# Binding a DUF7793 domain: greasy helix, polar rim

How can a small protein cover exposed leucines and isoleucines while accommodating the charged side chains around them? That is the chemical problem at this site on a DUF7793 domain-containing protein from Bacteroidota.

Target sequence: MKNFETEAYTMAINDDLLIEFKVKKNVKLQAKDIWESRDQSVNYMPGKKFFVLFEVDENFDVSVDARRAGASEEYSRHVAAVALCSNRLHEKIIGNLFLKINNPIVPTRFFDDRESAITWLKLQQTK

Starting minibinder sequence: EEDFAKMSRVLIRFFLRLIDDGEMDIDEALDEIRQAKDEYGGDPRLVRFFERLAERLRRAYAARQ

Predicted starting complex, target first:
């Protein structure tokens, strides 16, 4: 397992290919954060595809370029599935709009609880 | 109340950014708020929240024109 942290997020890369990615409070996520986290994952376990639990926090914000990065074909080369997780209403609205607008190539789904998100990600691993 | 005020600020910022980036126009944003109001219409506090959110978004958008 590897842990990596910046001023924008924390990331735990588990040996079973699960990534727990959590955005810090009052952060506007940038495309560089997406690519940096991908690079750390690839460097830790080369040749693997990962399953990301993306946990948002209060006042979550994301740039256009970060949304495009997470929805892109390039991201899908290293990430097999993304679960977006939050129990706050405004974050649910934002997450569902993200899915509607960006139509990510990586299978991406919103959950309002962590257990359901992890269960779904593990099902993606068996495909 | 305090949670609703924070939620309003975050959602207004998010919608205005989508509009500025050309991913959505004002009418589409207001329609998304109306759809959310309909989905959560069983809670009168949330109905009020979405109505005020739409009003605030209209004002913020108009001020930019």
């Amino acid at each position: 397992m590897k842990n990596f942290e910046t001023e924008a997020y924390t990331m735990a890369i588990n040996d079973d290919l699960l990534i727990e990615f959590k955005v810090k409070k009052n952060v506007k996520l940038q495309a560089k954060d997406i690519w940096e986290s991908r690079d750390q994952s690839v460097n830790y376990m080369p040749g693997k595809k990962f399953f990301v639990l993306f946990e948002v926090d209060e006042n979550f914000d994301v740039s256009v370029d970060a949304r495009r990065a997470g929805a892109s074909e390039e991201y899908s080369r290293h990430v097999a599935a993304v679960a977006l997780c939050s129990n706050r209403l405004h974050e649910k609205i934002i997450g569902n709009l993200f899915l509607k607008i960006n139509n990510p190539i990586v299978p991406t789904r919103f959950f309002d609880d962590r257990e359901s998100a992890i269960t779904w990600l593990k099902l993606q691993q068996t495909k | 109340e305090e949670d609703f005020a924070k939620m309003s600020r975050v959602l207004i910022r998010f919608f205005l950014r989508l509009i500025d980036d050309g991913e959505m126009d004002i009418d589409e944003a207001l329609d998304e708020i109306r759809q959310a109001k309909d989905e959560y219409g069983g809670d009168p506090r949330l109905v009020r929240f979405f109505e005020r959110l739409a009003e605030r978004l209209r004002r913020a958008y108009a001020a930019r024109q």

All structures here are predictions, and effects on binding are estimated from them rather than measured. Each design is compared with the template, the best design so far. Mutations are always in the binder, and target residues are marked as such.

## The hydrophobic face

Problem: How does F to W at position 14, in helix 1, fare?

Solution: It ranks lower. F14 rests on target I94 and L97, whereas the tryptophan design cannot be placed reliably. The larger ring may not fit.

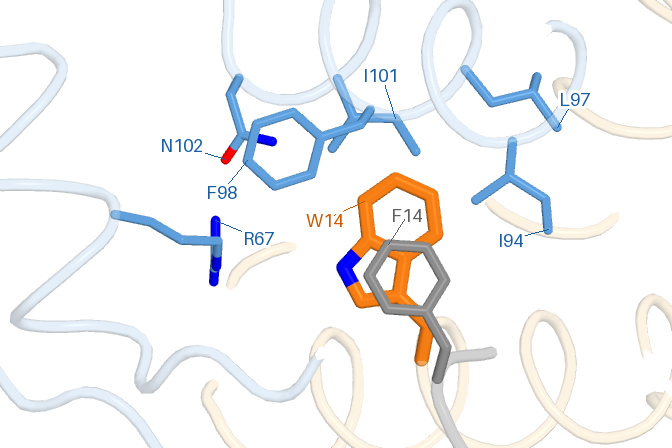
F to W at position 14 near target I94 and L97, with the old side chain gray, the new one orange and target residues blue. Dashes in these pictures mark polar contacts in a single prediction; a bond that most other predictions lack is treated as absent in the text.

Problem: What follows from F to Y at position 50, in helix 3?

Solution: The calculation disfavors it. F50 contacts target L89 and I93; with tyrosine, the binding mode is uncertain. A hydroxyl may be costly in these nonpolar surroundings.

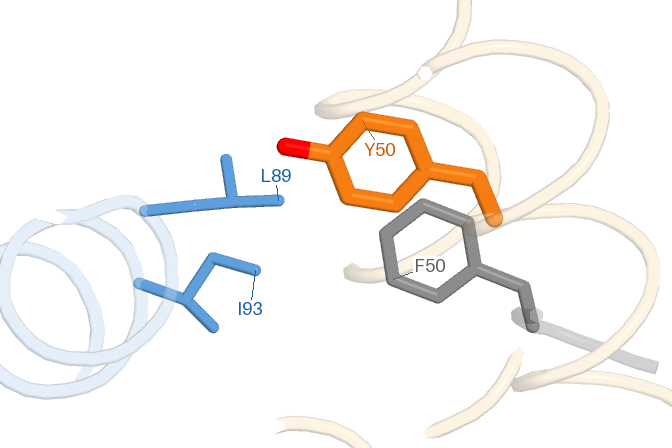
F to Y at position 50, beside target L89 and I93.

Problem: What about L to F at position 46, also in helix 3?

Solution: Predicted binding is essentially unchanged, and the template stays. Both side chains lie against target L89, so the ring apparently adds little.

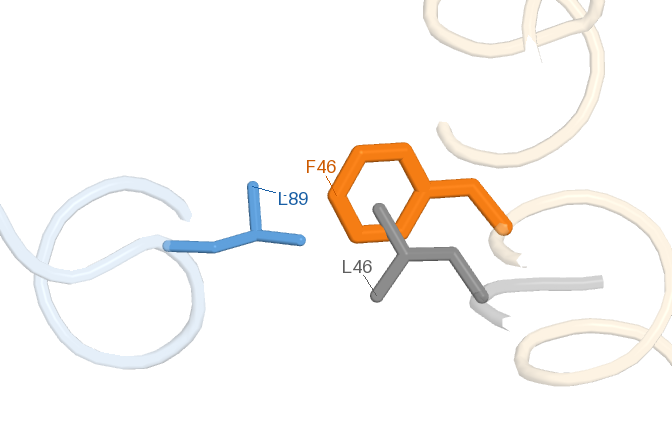
L to F at position 46, beside target L89.

## Helices 1 and 2 and the N-terminal loop

Problem: What happens with D to G at position 21, ending helix 1, plus Q to Y at position 35, in helix 2?

Solution: The pair ranks far higher and becomes the template. D21 leans on target V64, and Q35 grazes target K100; neither replacement keeps a lasting contact. Removing a charge beside valine might help, but neither mutation can be credited alone.

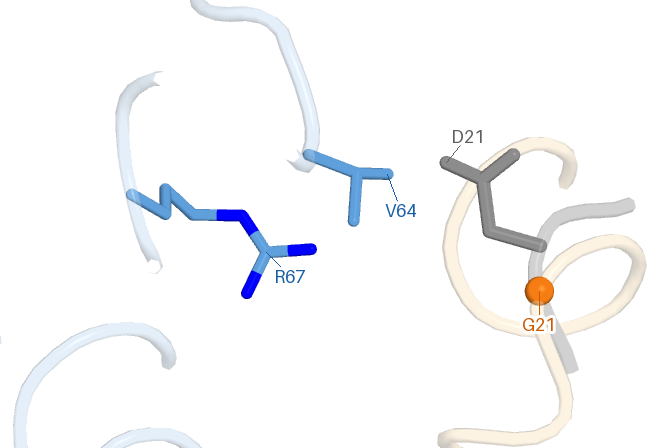
D to G at position 21, near target V64 and R67.

Problem: How does G to A at position 21 compare?

Solution: Predicted binding is sharply reduced. Glycine has no persistent target contact, yet alanine leaves the complex poorly defined. The helix end may need a backbone shape that glycine adopts more easily.

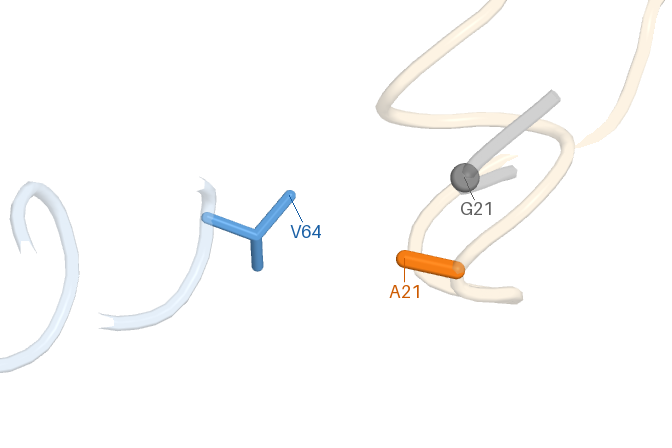
G to A at position 21, near target V64.

Problem: What does D to N at position 3, in the N-terminal loop, do?

Solution: The calculation strongly disfavors it. Neither residue consistently touches the target, so direct contacts offer no explanation. Elsewhere, binder F50 leaves target L89, and binder K6 approaches the like-charged target R88.

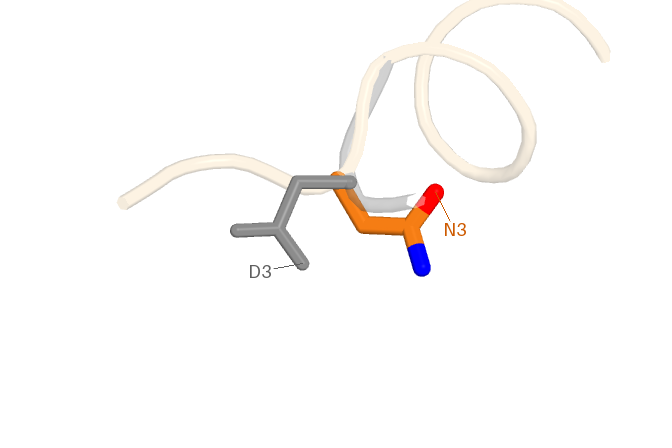
D to N at position 3, with the old binder overlaid on the new pose.

Problem: What is the effect of F to I at position 14?

Solution: It ranks far lower. The ring's packing on target I94 and L97 gives way to an unreliable pose. Since tryptophan also fares poorly, shape probably matters as well as hydrophobicity.

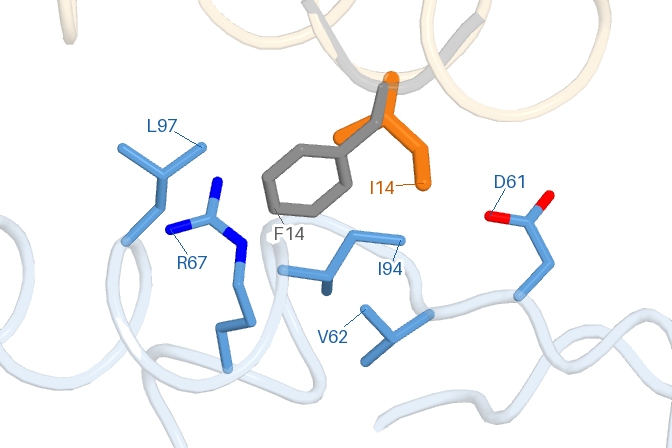
F to I at position 14, overlaid on the earlier pose near target V62, R67, I94 and L97.

Problem: How does the interface respond to E to M at position 32, in helix 2?

Solution: The modelled interface deteriorates greatly. E32 touches target L97 and forms a salt bridge with target K100; methionine touches both but cannot pair charges. Binder Y35 and Y40 gain contacts, while binder L11, R13 and L18 lose some. The salt bridge may help hold the binder in register.

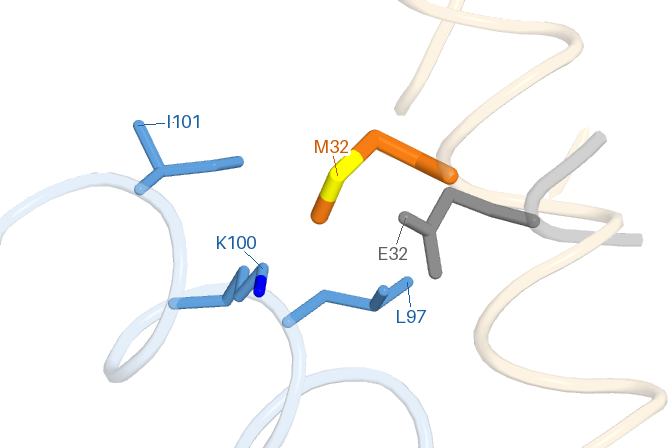
E to M at position 32, beside target L97, K100 and I101.

Problem: What comes of V to A at position 10, in helix 1?

Solution: Predicted binding is reduced. Both residues meet target H90, but alanine presumably fills the space less completely.

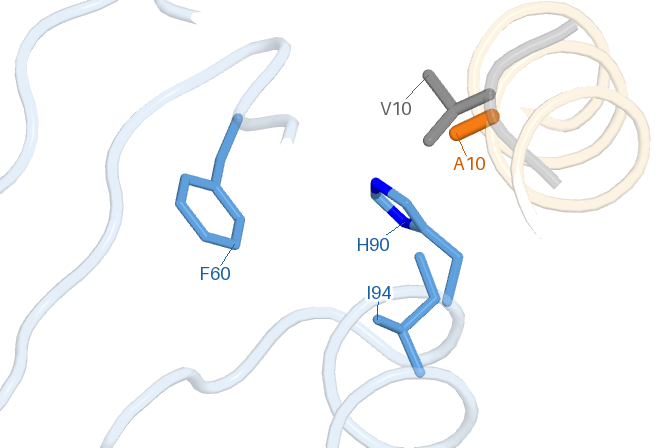
V to A at position 10, near target F60, H90 and I94.

Problem: How does R to F at position 17, in helix 1, rank?

Solution: It ranks much lower. R17 forms a salt bridge with target D61, despite the positive target K28 nearby. The phenylalanine design has no dependable pose, suggesting that this rim needs a polar partner.

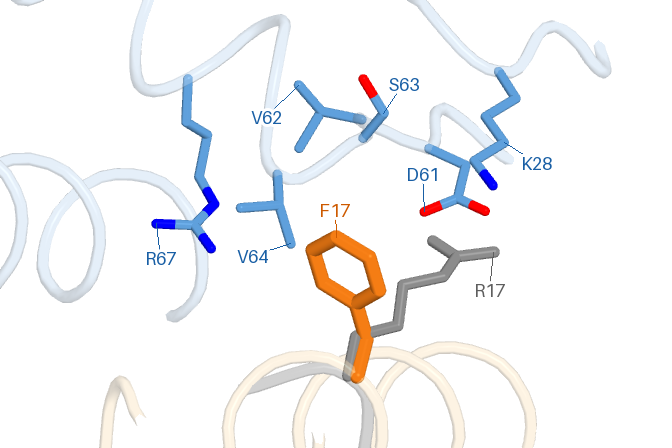
R to F at position 17, overlaid on the earlier pose near target K28, D61 and V62.

Problem: What results from E to Y at position 2, in the N-terminal loop?

Solution: The calculation favors it, making it the new template. Glutamate has no regular partner, whereas tyrosine lies on target L89, plausibly extending the hydrophobic cover. Binder R17 also gains a hydrogen bond to the backbone of target V62.

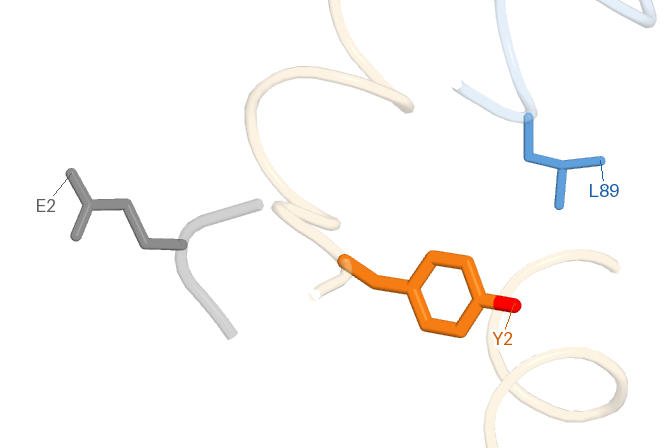
E to Y at position 2 beside target L89, with the old binder overlaid on the new pose.

## The central contacts and their borders

Problem: How do L to I at position 11 and F to Y at position 14 fare together?

Solution: They are predicted to be highly damaging. In the template, L11 contacts target H90, I93 and I94, while F14 contacts target V62, R67, I94 and L97. The variant cannot be positioned with confidence. Altered branching, the added hydroxyl or both could be responsible.

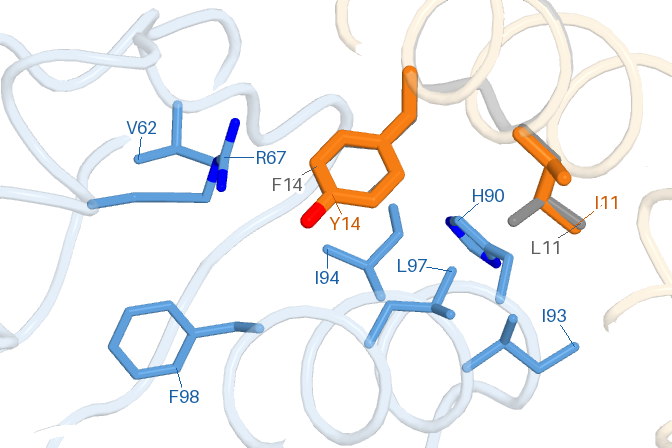
L to I at position 11 and F to Y at position 14, overlaid on the earlier pose near target H90, I93, I94 and L97.

Problem: What about M to K at position 7, in helix 1, with L to D at position 46?

Solution: This design ranks far lower. Both original residues cover target L89, and M7 also meets target H90. The new pose is uncertain. Charges probably suit this greasy patch poorly, though their separate effects are unknown.

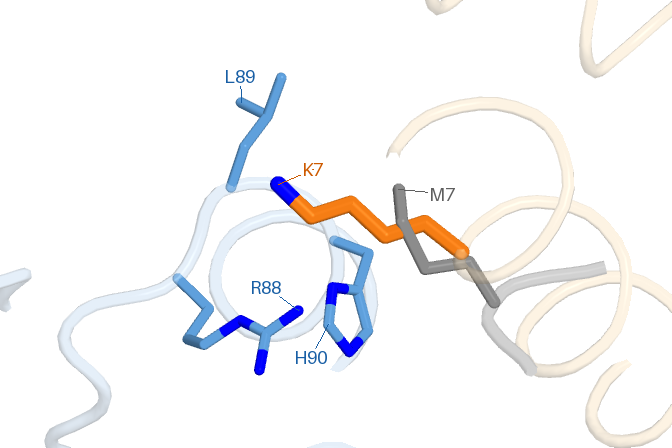
M to K at position 7, near target R88, L89 and H90.

Problem: What follows from K to V at position 6, in helix 1, with Y to K at position 35?

Solution: Predicted binding is greatly reduced. K6 brushes target E58 and N59, while valine brushes target H90. Position 35 only grazes target K100 either way, though lysine brings like charge. Binder R17 gains packing on target K28, and binder F14 loses target R67. No single cause stands out.

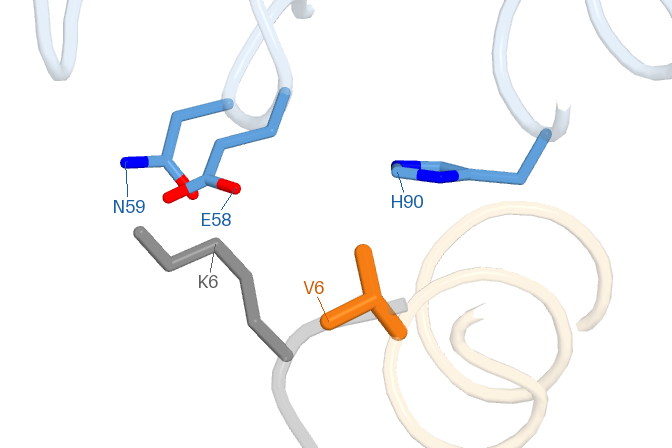
K to V at position 6, near target E58, N59 and H90.

Problem: How do L to V at position 18 and D to G at position 20, both in helix 1, compare with the template?

Solution: The modelled interface deteriorates markedly. Valine retains leucine's contact with target I101, and position 20 has no stable partner before or after. Binder E39 gains a salt bridge to target K92, but binder R13 loses target D61 and binder F14 loses target R67. Both replacements favor helices less, which might unsettle helix 1.

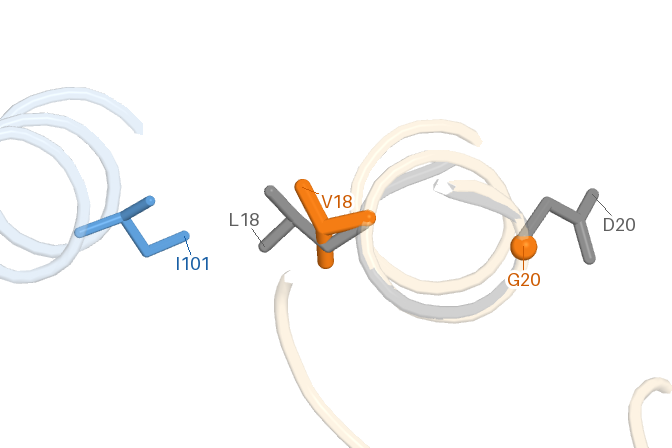
L to V at position 18 and D to G at position 20, with target I101 and the old binder overlaid on the new pose.

Problem: What happens with Y to E at position 35 and A to F at position 36, in helix 2?

Solution: The pair is strongly disfavored by the calculation. Both originals touch the target only lightly. E35 now forms a salt bridge with target K100, and F36 contacts target I93, N96, L97 and K100. However, the binder shifts: its M7 leaves target L89, and its V10 and L11 leave target H90. The added bulk may push helix 1 toward its new contacts on target I93 and I94.

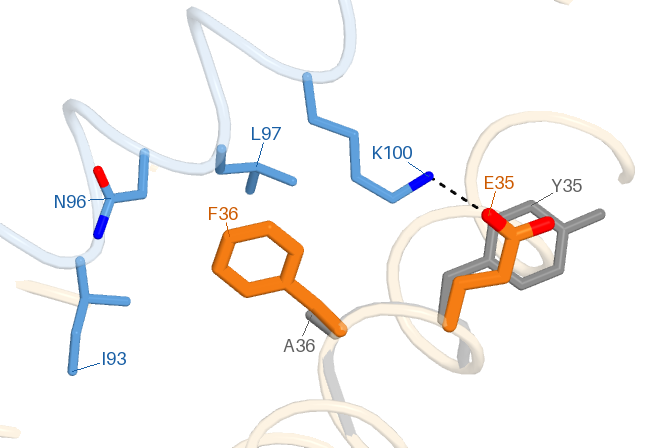
Y to E at position 35 and A to F at position 36 near target I93, N96, L97 and K100, with the old binder overlaid on the new pose.

Problem: What does K to E at position 6 do?

Solution: Predicted binding is improved, and the mutation is kept. Lysine only skims target E58 and N59; glutamate rests against E58 and hydrogen-bonds to the N59 backbone. Binder R9 and R13 gain hydrogen bonds to target N59, and R13 also to the target F60 backbone. This network may outweigh repulsion from the nearby target E91.

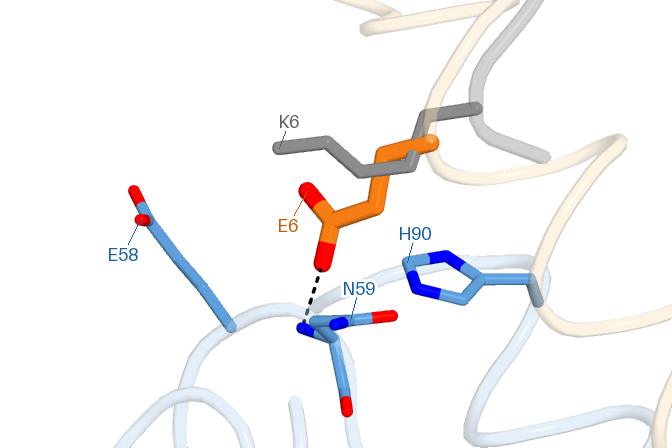
K to E at position 6, near target E58, N59 and H90.

## What the target asks of a binder

The best design carries Y2, E6, G21 and Y35. It ranks far higher than the start and has a confidently predicted interface.

Final sequence: EYDFAEMSRVLIRFFLRLIDGGEMDIDEALDEIRYAKDEYGGDPRLVRFFERLAERLRRAYAARQ

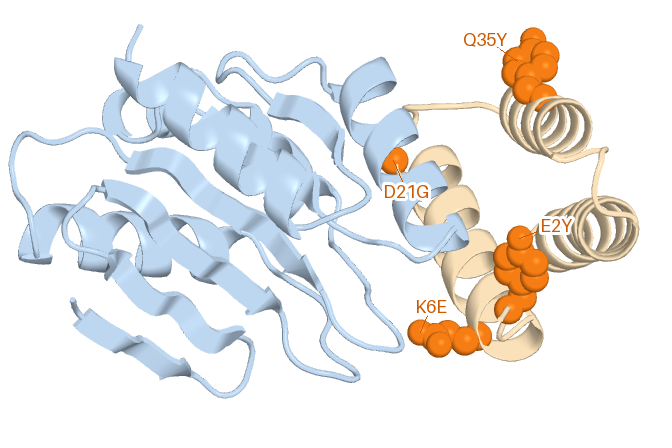
The final complex, with the target pale blue, the binder pale orange and side chains that differ from the start as orange spheres.

The predictions favor hydrophobic cover over target L89, H90, I93, I94, L97 and I101, supplied by binder Y2, M7, V10, L11, F14, F15, L18, Y40, L46 and F50. Phenylalanine is preferred over the alternatives tried at 14 and 50, while 46 tolerates leucine or phenylalanine.

At the rim, they favor glutamate at 32 for target K100, arginine at 17 for target D61, and hydrogen bonds from binder E6, R9 and R13 to the target loop around N59. Glycine at 21 and aspartate at 3 are preferred without lasting target contacts.

They argue against shrinking position 10, removing the charges at 17 or 32 and, less certainly because the mutations come in pairs, placing charges over target L89 or adding bulk at 36.